User: The target is an opioid growth factor receptor-related protein from Gammaproteobacteria: HFWLEHDHKYIQVLFPIDEGTKFNQHAPLVTQADREAFANSEELRIAHLKVLDLLLDFWGLQRDGCEISSLLELSPANHVWLKSHDHNQLRLTRAIRSLYLLGNEQIAANLCDFLVAAARETGMVSDKTVEYWRNALKG
The starting nanobody is: QVQLVESGGGLVQAGDSLRLSCAASGRSLLFKDLGWFRQAPGKERERVASIRSADDGTDYADSVKGRFTISRDNAKRTLYLQMNTLKPEDTAVYYCAATTFRGTTYWGQGTQVTVSS

Backbone model:
Amino acid sequence: HFWLEHDHKYIQVLFPIDEGTKFNQHAPLVTQADREAFANSEELRIAHLKVLDLLLDFWGLQRDGCEISSLLELSPANHVWLKSHDHNQLRLTRAIRSLYLLGNEQIAANLCDFLVAAARETGMVSDKTVEYWRNALKG
Amino acid sequence: QVQLVESGGGLVQAGDSLRLSCAASGRSLLFKDLGWFRQAPGKERERVASIRSADDGTDYADSVKGRFTISRDNAKRTLYLQMNTLKPEDTAVYYCAATTFRGTTYWGQGTQVTVSS
């Protein structure tokens, strides 16, 4: 997990979205053709979910079908993103958006629901981050 | 670990209002959905109202739409059901329920609501 904590560029390659960033103009961008290819290929969606499952474990989460949950007590020690500022909060936003665009909309929605509920329950995550997570499902 | 305790039930007349409360105590668990269910004598338990933890989205059984309102107060760890324009057919034991993201549902012991005509 050390590599996953300290290399912020991996998320842009593994979870591409439809917008670039001002800090990495070479990030892959999702096109309409990409969205259609993923919608028509269970193999691509499954491969995308295998990557997601690795990152979910790092984030203290797990997936069962479309459902997202935590087997661990909700805490900053078990969930690195459960604090006022953490780079993983933006990585979670990108993961939600990429899953939404690439044919795993229900999993994206369920991940967002868990994160927002956790933020509201604990008060440890800023309202701005919650807004970014919710907005990742729009459009 | 978690206890749900309902209160606010009682005997009222048709047309009256009641407000039910459900207090959560014990270990703090993250719930996906919270709701109210009811069971009348000789009938199966039915969902009355629910609220989603993530966005406070609500859903109501058709028989109570426009008369009942579910709400919650996270600071007090309390779920509410405001019941207006009560009818004799609303007579039941009312249960608070909360479901975790792993699918486990916790239930209260229930509070009796009796509506006389």
Where do they meet?

Expert: The binder's CDR loops cover a helical patch, including target Phe114, Ala117, Arg120 and Glu121, and a neighbouring strand and loop running from Glu67 to Leu74. Numbering is sequential along each chain, without an antibody scheme. Every structure and binding effect here is computed, not measured.

User: What about S28Y with G57S? Binder Ser28 hydrogen-bonds to target Glu121, while Gly57 has no steady contact.

Expert: This variant ranks worse than the start, which remains the reference. Tyr28 lies against target Glu73, Leu74 and Glu121, with a backbone hydrogen bond to Glu73, and Ser57 finds no partner. These contacts don't explain the decline.

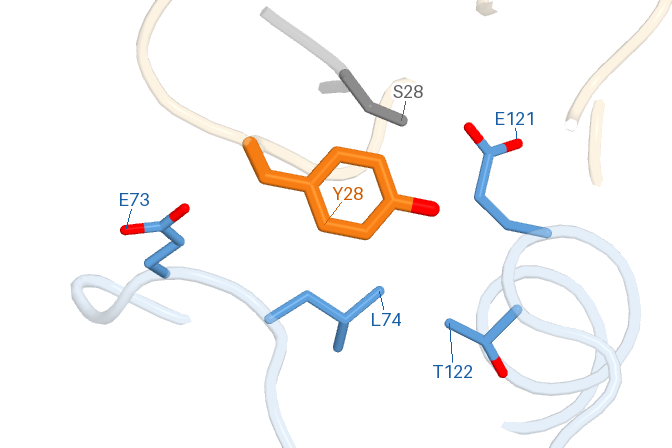
S28Y, with the old side chain gray, the new one orange, and target Glu73, Leu74 and Glu121 blue. In every panel, a dashed line is a polar contact in that particular model; some don't hold up in repeat predictions, and the text doesn't count them.

User: And D55G with F101L? Asp55 grazes target Arg120 and Arg134; Phe101 rests on target Ser69, Asp113, Phe114 and Ala117.

Expert: Predicted affinity is far lower, and no reliable pose emerges. Leucine may fill the aromatic ring's space poorly, or glycine may loosen CDR2.

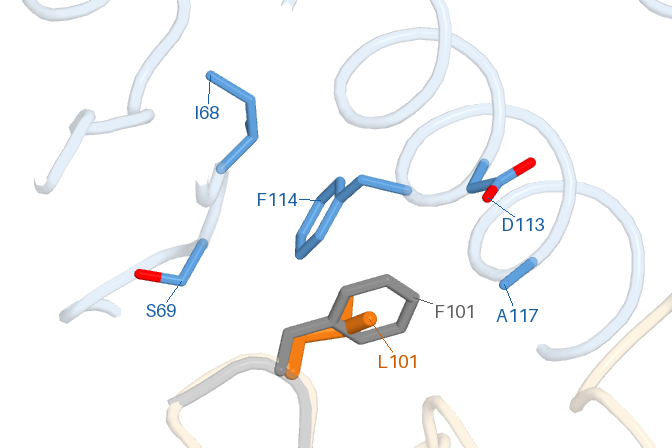
F101L overlaid on the earlier pose, near target Ser69, Phe114 and Ala117.

User: What do L34M and A54V do? Leu34 has no steady contact; Ala54 touches target Asp113 and Val116, with backbone hydrogen bonds to Arg120 and Arg134.

Expert: The modelled interface improves, making this the reference. Val54 keeps the packing without those hydrogen bonds. Binder Arg27 and Ser28 gain contacts along the target loop, although Ser28 loses target Glu121 and binder Arg52 loses its salt bridge to Asp113. Valine may fit more snugly, but neither swap can be credited alone.

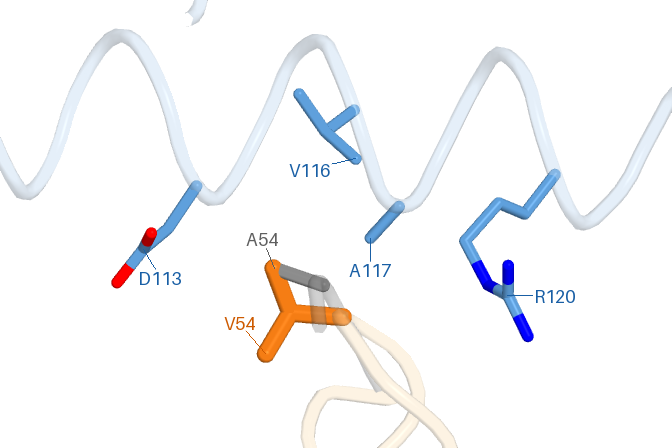
A54V beside target Asp113, Val116 and Arg120.

User: How about R27Y with R102I? Arg27 hydrogen-bonds to target Leu71's backbone and touches Glu73; Arg102 also leans on Leu71.

Expert: The variant ranks far worse and cannot be placed confidently. Removing two positive charges near an acidic surface may be responsible.

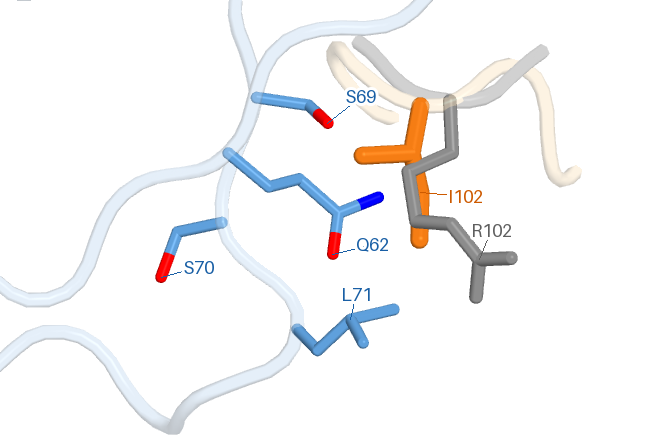
R102I overlaid on the earlier pose, near target Gln62, Ser69 and Leu71.

User: Binder Lys32 forms a salt bridge with target Glu67. What does K32H do?

Expert: The modelled interaction gets much weaker. His32 makes no steady contact, probably because histidine is shorter and mostly uncharged.

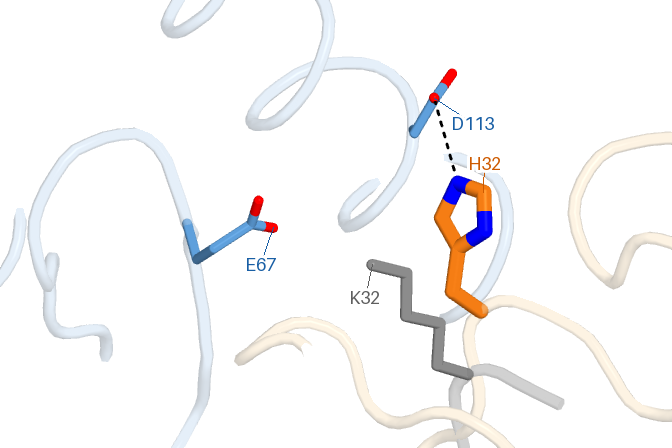
K32H near target Glu67 and Asp113.

User: What about R27K with D56E? Arg27 contacts target Leu71 and Glu73, and Asp56 forms a salt bridge with target Arg120.

Expert: Together they are predicted to diminish binding sharply. Lys27 still touches Glu73 but lacks the bond to Leu71, and Glu56 loses the bridge. Both charges are preserved, so side-chain geometry seems to matter at one or both positions.

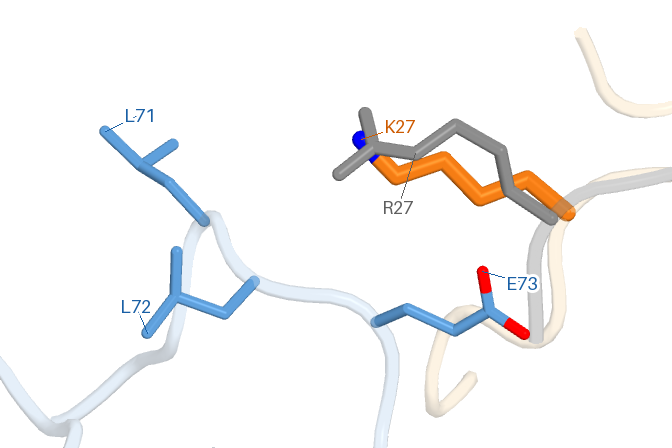
R27K beside target Leu71, Leu72 and Glu73.

User: And S28Y alone? Ser28's backbone now hydrogen-bonds to target Glu73 and Leu74.

Expert: Predicted affinity is higher, and this becomes the reference. Tyr28 keeps both bonds, lies against target Leu74 and Glu121, and hydrogen-bonds to Glu121, plausibly linking loop and helix. Its earlier showing could reflect G57S or the absence of L34M and A54V.

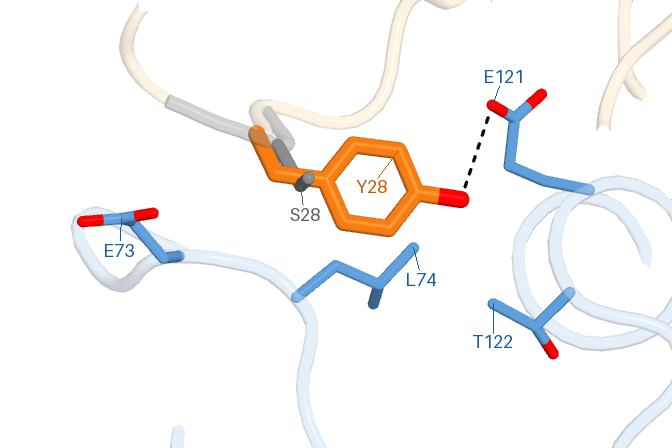
S28Y among target Glu73, Leu74 and Glu121.

User: What if Y28T replaces that ring on target Leu74 and Glu121?

Expert: The modelled interface deteriorates. Thr28 retains the backbone bonds and adds contacts with target Glu73, but appears too short to reach Glu121.

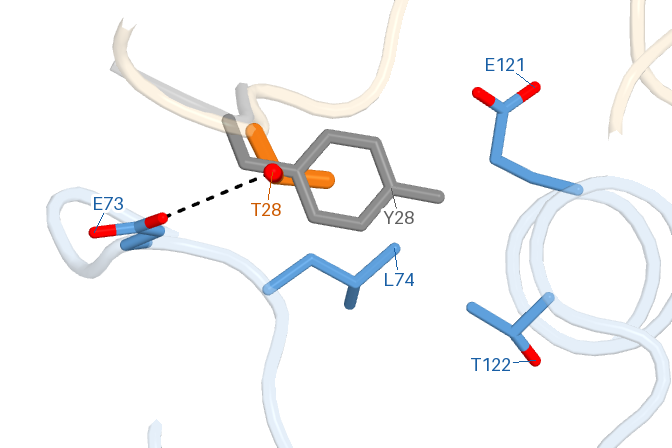
Y28T near target Glu73, Leu74 and Glu121.

User: Binder Leu30 sits among target Leu74, Phe114, Ala117, Ala118 and Glu121. How does L30I fare?

Expert: It ranks far worse. Ile30 loses Phe114, and binder Tyr28's hydrogen bond shifts to Glu121's backbone. Branching closer to the main chain probably fits this hydrophobic pocket poorly.

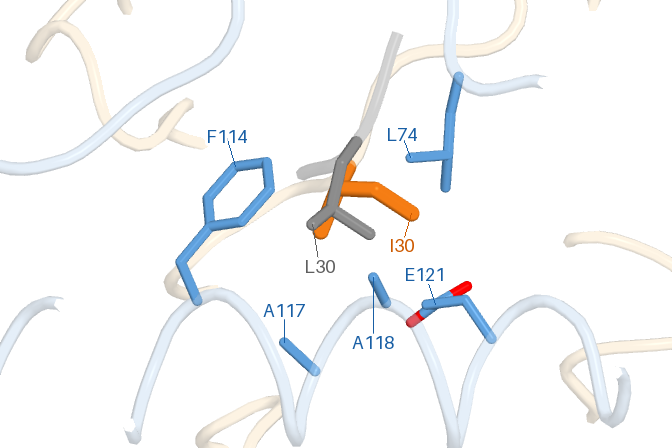
L30I among target Leu74, Phe114 and Ala117.

User: What about L30V in that pocket, with R102V at the contact with target Leu71?

Expert: Predicted affinity is much lower. Val30 keeps target Phe114 but loses Glu121, while Val102 only brushes target Gln62, Ser69 and Leu71. Either shortened side chain could be costly.

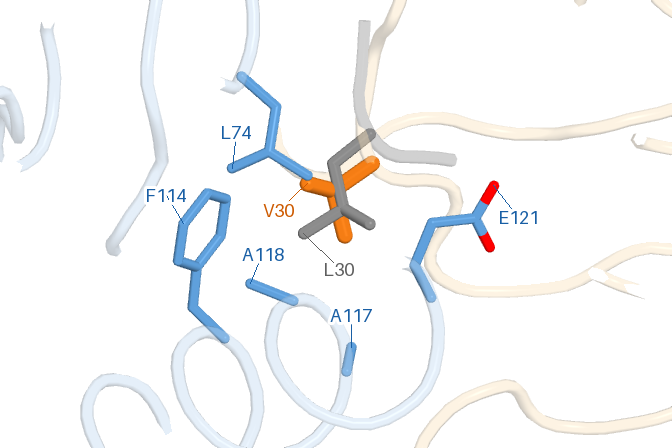
L30V among target Leu74, Phe114 and Glu121.

User: And L30W, at the same contact with target Leu74 and Phe114?

Expert: The modelled interaction gets far weaker, with no dependable pose. Tryptophan is probably too bulky for the pocket.

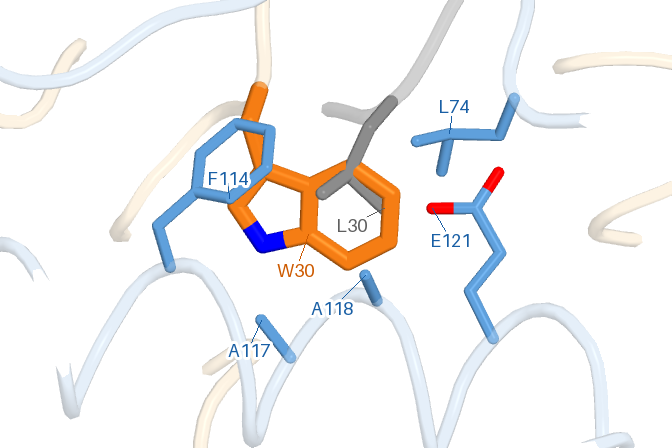
L30W near target Leu74, Phe114 and Ala118.

User: What does D56Q do at the salt bridge with target Arg120?

Expert: It is predicted to diminish binding greatly, and the binder's placement becomes uncertain. Glutamine lacks the charge, and glutamate also lost the bridge in its paired swap, suggesting that aspartate's charge and length both matter.

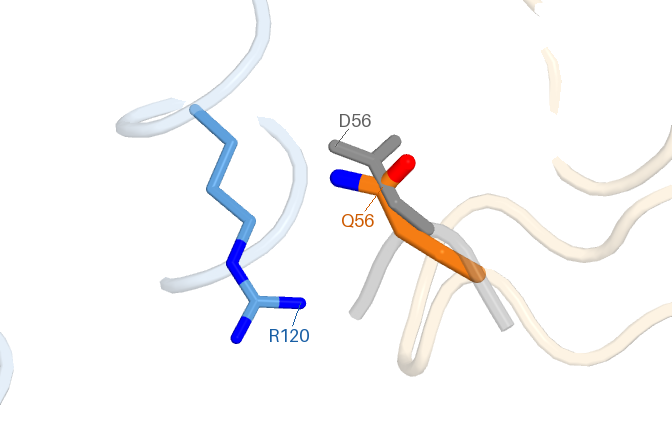
D56Q beside target Arg120.

User: How about Y28N with L30Q? Both original residues touch target Leu74 and Glu121.

Expert: The modelled interface deteriorates severely. Asn28 bonds only to target Glu73. Gln30 touches target Leu74 and Phe114 and bonds to Leu72's backbone, but leaves Ala117, Ala118 and Glu121. Binder Arg27 also loses its loop contacts. The new polar bonds apparently cannot replace the lost packing.

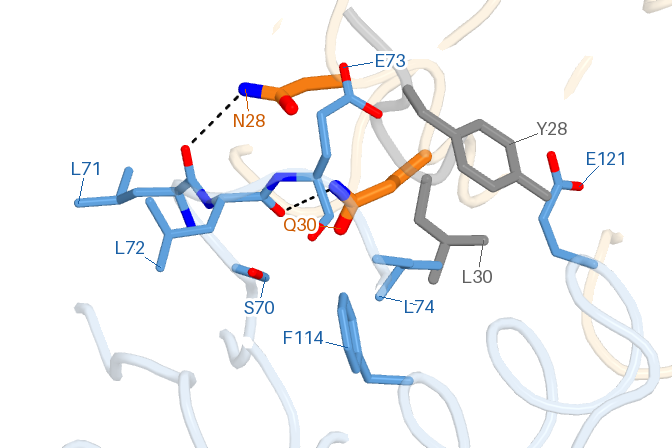
Y28N and L30Q near target Leu72, Glu73, Leu74 and Phe114.

User: What about L30E, where leucine meets target Phe114 and Glu121?

Expert: It ranks far worse, without a trustworthy pose. Burying a negative charge beside Glu121 is likely unfavourable.

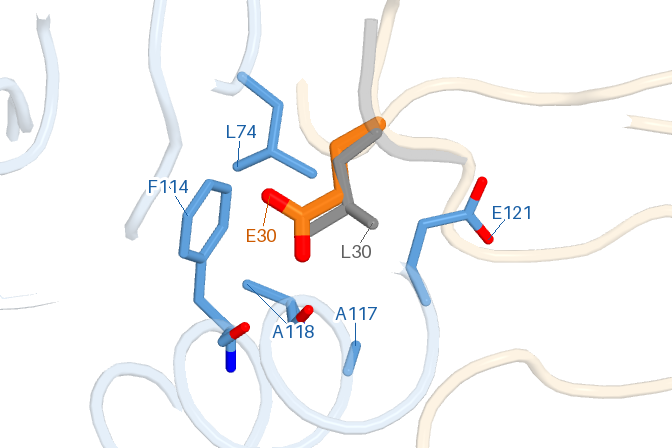
L30E overlaid on the earlier pose, near target Phe114 and Glu121.

User: Binder Leu29 only grazes target Leu72. What happens with L29S?

Expert: Predicted affinity is far lower. Ser29 touches target Ser70 and bonds to its backbone, but binder Arg27 and Tyr28 lose their hydrogen bonds to the target loop. Leu29 may hold CDR1 in shape for its neighbours.

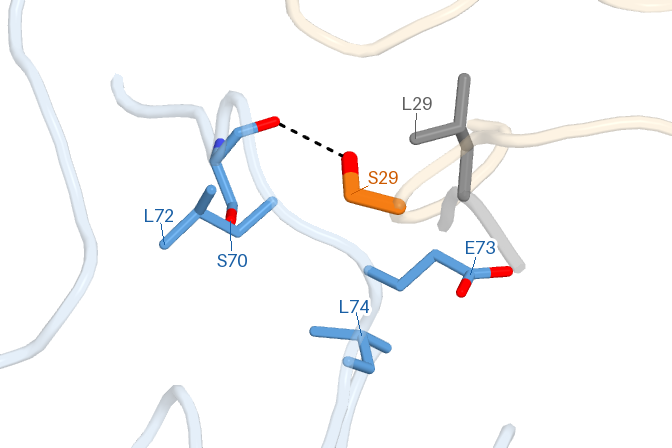
L29S near target Ser70, Leu72 and Leu74.

User: And L29I with L30Q, changing both the light contact with target Leu72 and the pocket leucine?

Expert: The modelled interaction gets much weaker, and no pose is convincing. A polar residue in the pocket is a plausible cause, though Ile29 may contribute.

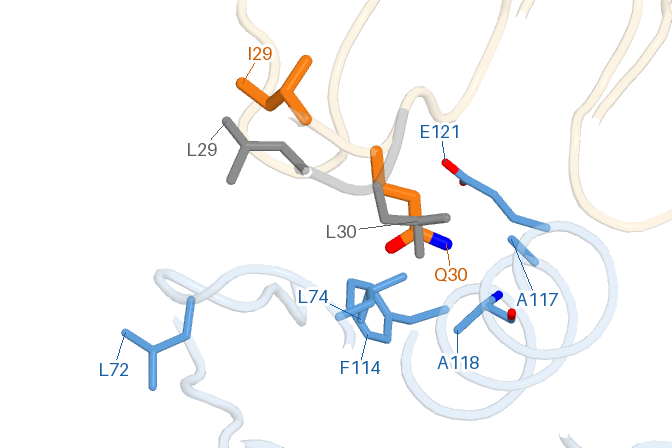
L29I and L30Q near target Leu72, Leu74 and Phe114.

User: What about Y28N alone, replacing the tyrosine that contacts target Glu73, Leu74 and Glu121?

Expert: This variant ranks worse. Asn28 bonds to Glu73 but loses Leu74 and Glu121. As with threonine, the ring's reach seems to be missed.

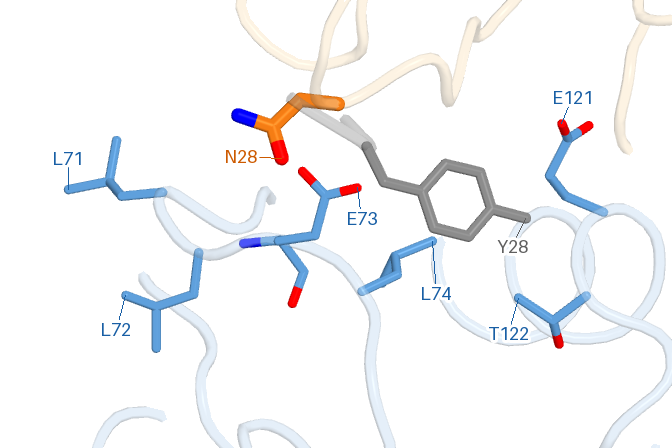
Y28N beside target Glu73, Leu74 and Glu121.

User: Which design comes out best?

Expert: The one carrying S28Y, L34M and A54V ranks far better than the start and has a confidently predicted interface: QVQLVESGGGLVQAGDSLRLSCAASGRYLLFKDMGWFRQAPGKERERVASIRSVDDGTDYADSVKGRFTISRDNAKRTLYLQMNTLKPEDTAVYYCAATTFRGTTYWGQGTQVTVSS

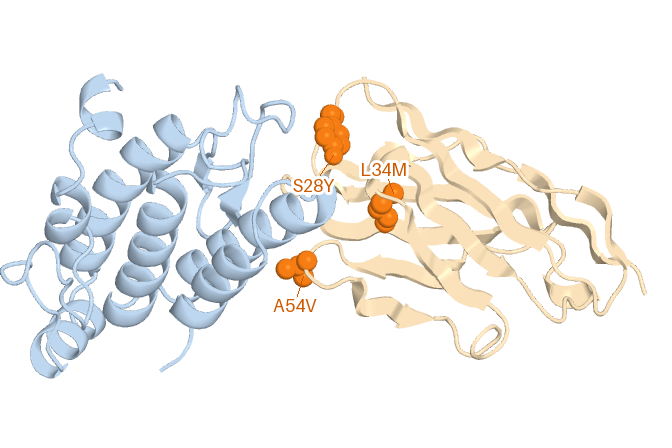
The final complex, with the target pale blue, the binder pale orange, and the S28Y, L34M and A54V side chains as orange spheres.

User: So what does this target want from a binder?

Expert: The predictions favor leucine at binder position 30, nestled among target Leu74, Phe114, Ala117 and Ala118. Beside it they favor tyrosine at 28, with its backbone bonded to the target loop and its side chain reaching Glu121. Position 56 is best served by a short acid, aspartate, facing target Arg120.

They also favor keeping binder Leu29, probably for loop shape, and Lys32, although its salt bridge is absent from the final model. Evidence for the other contacts comes only from paired swaps: binder Val54 and Phe101 supply hydrophobic packing on the helix, while Arg27 and Arg102 meet target Leu71.

The changes to avoid are beta-branched, oversized or polar residues at 30, small polar ones at 28 or 29, histidine at 32, and longer or neutral replacements at 56. Even a swap as conservative as leucine to isoleucine can sharply lower predicted affinity here.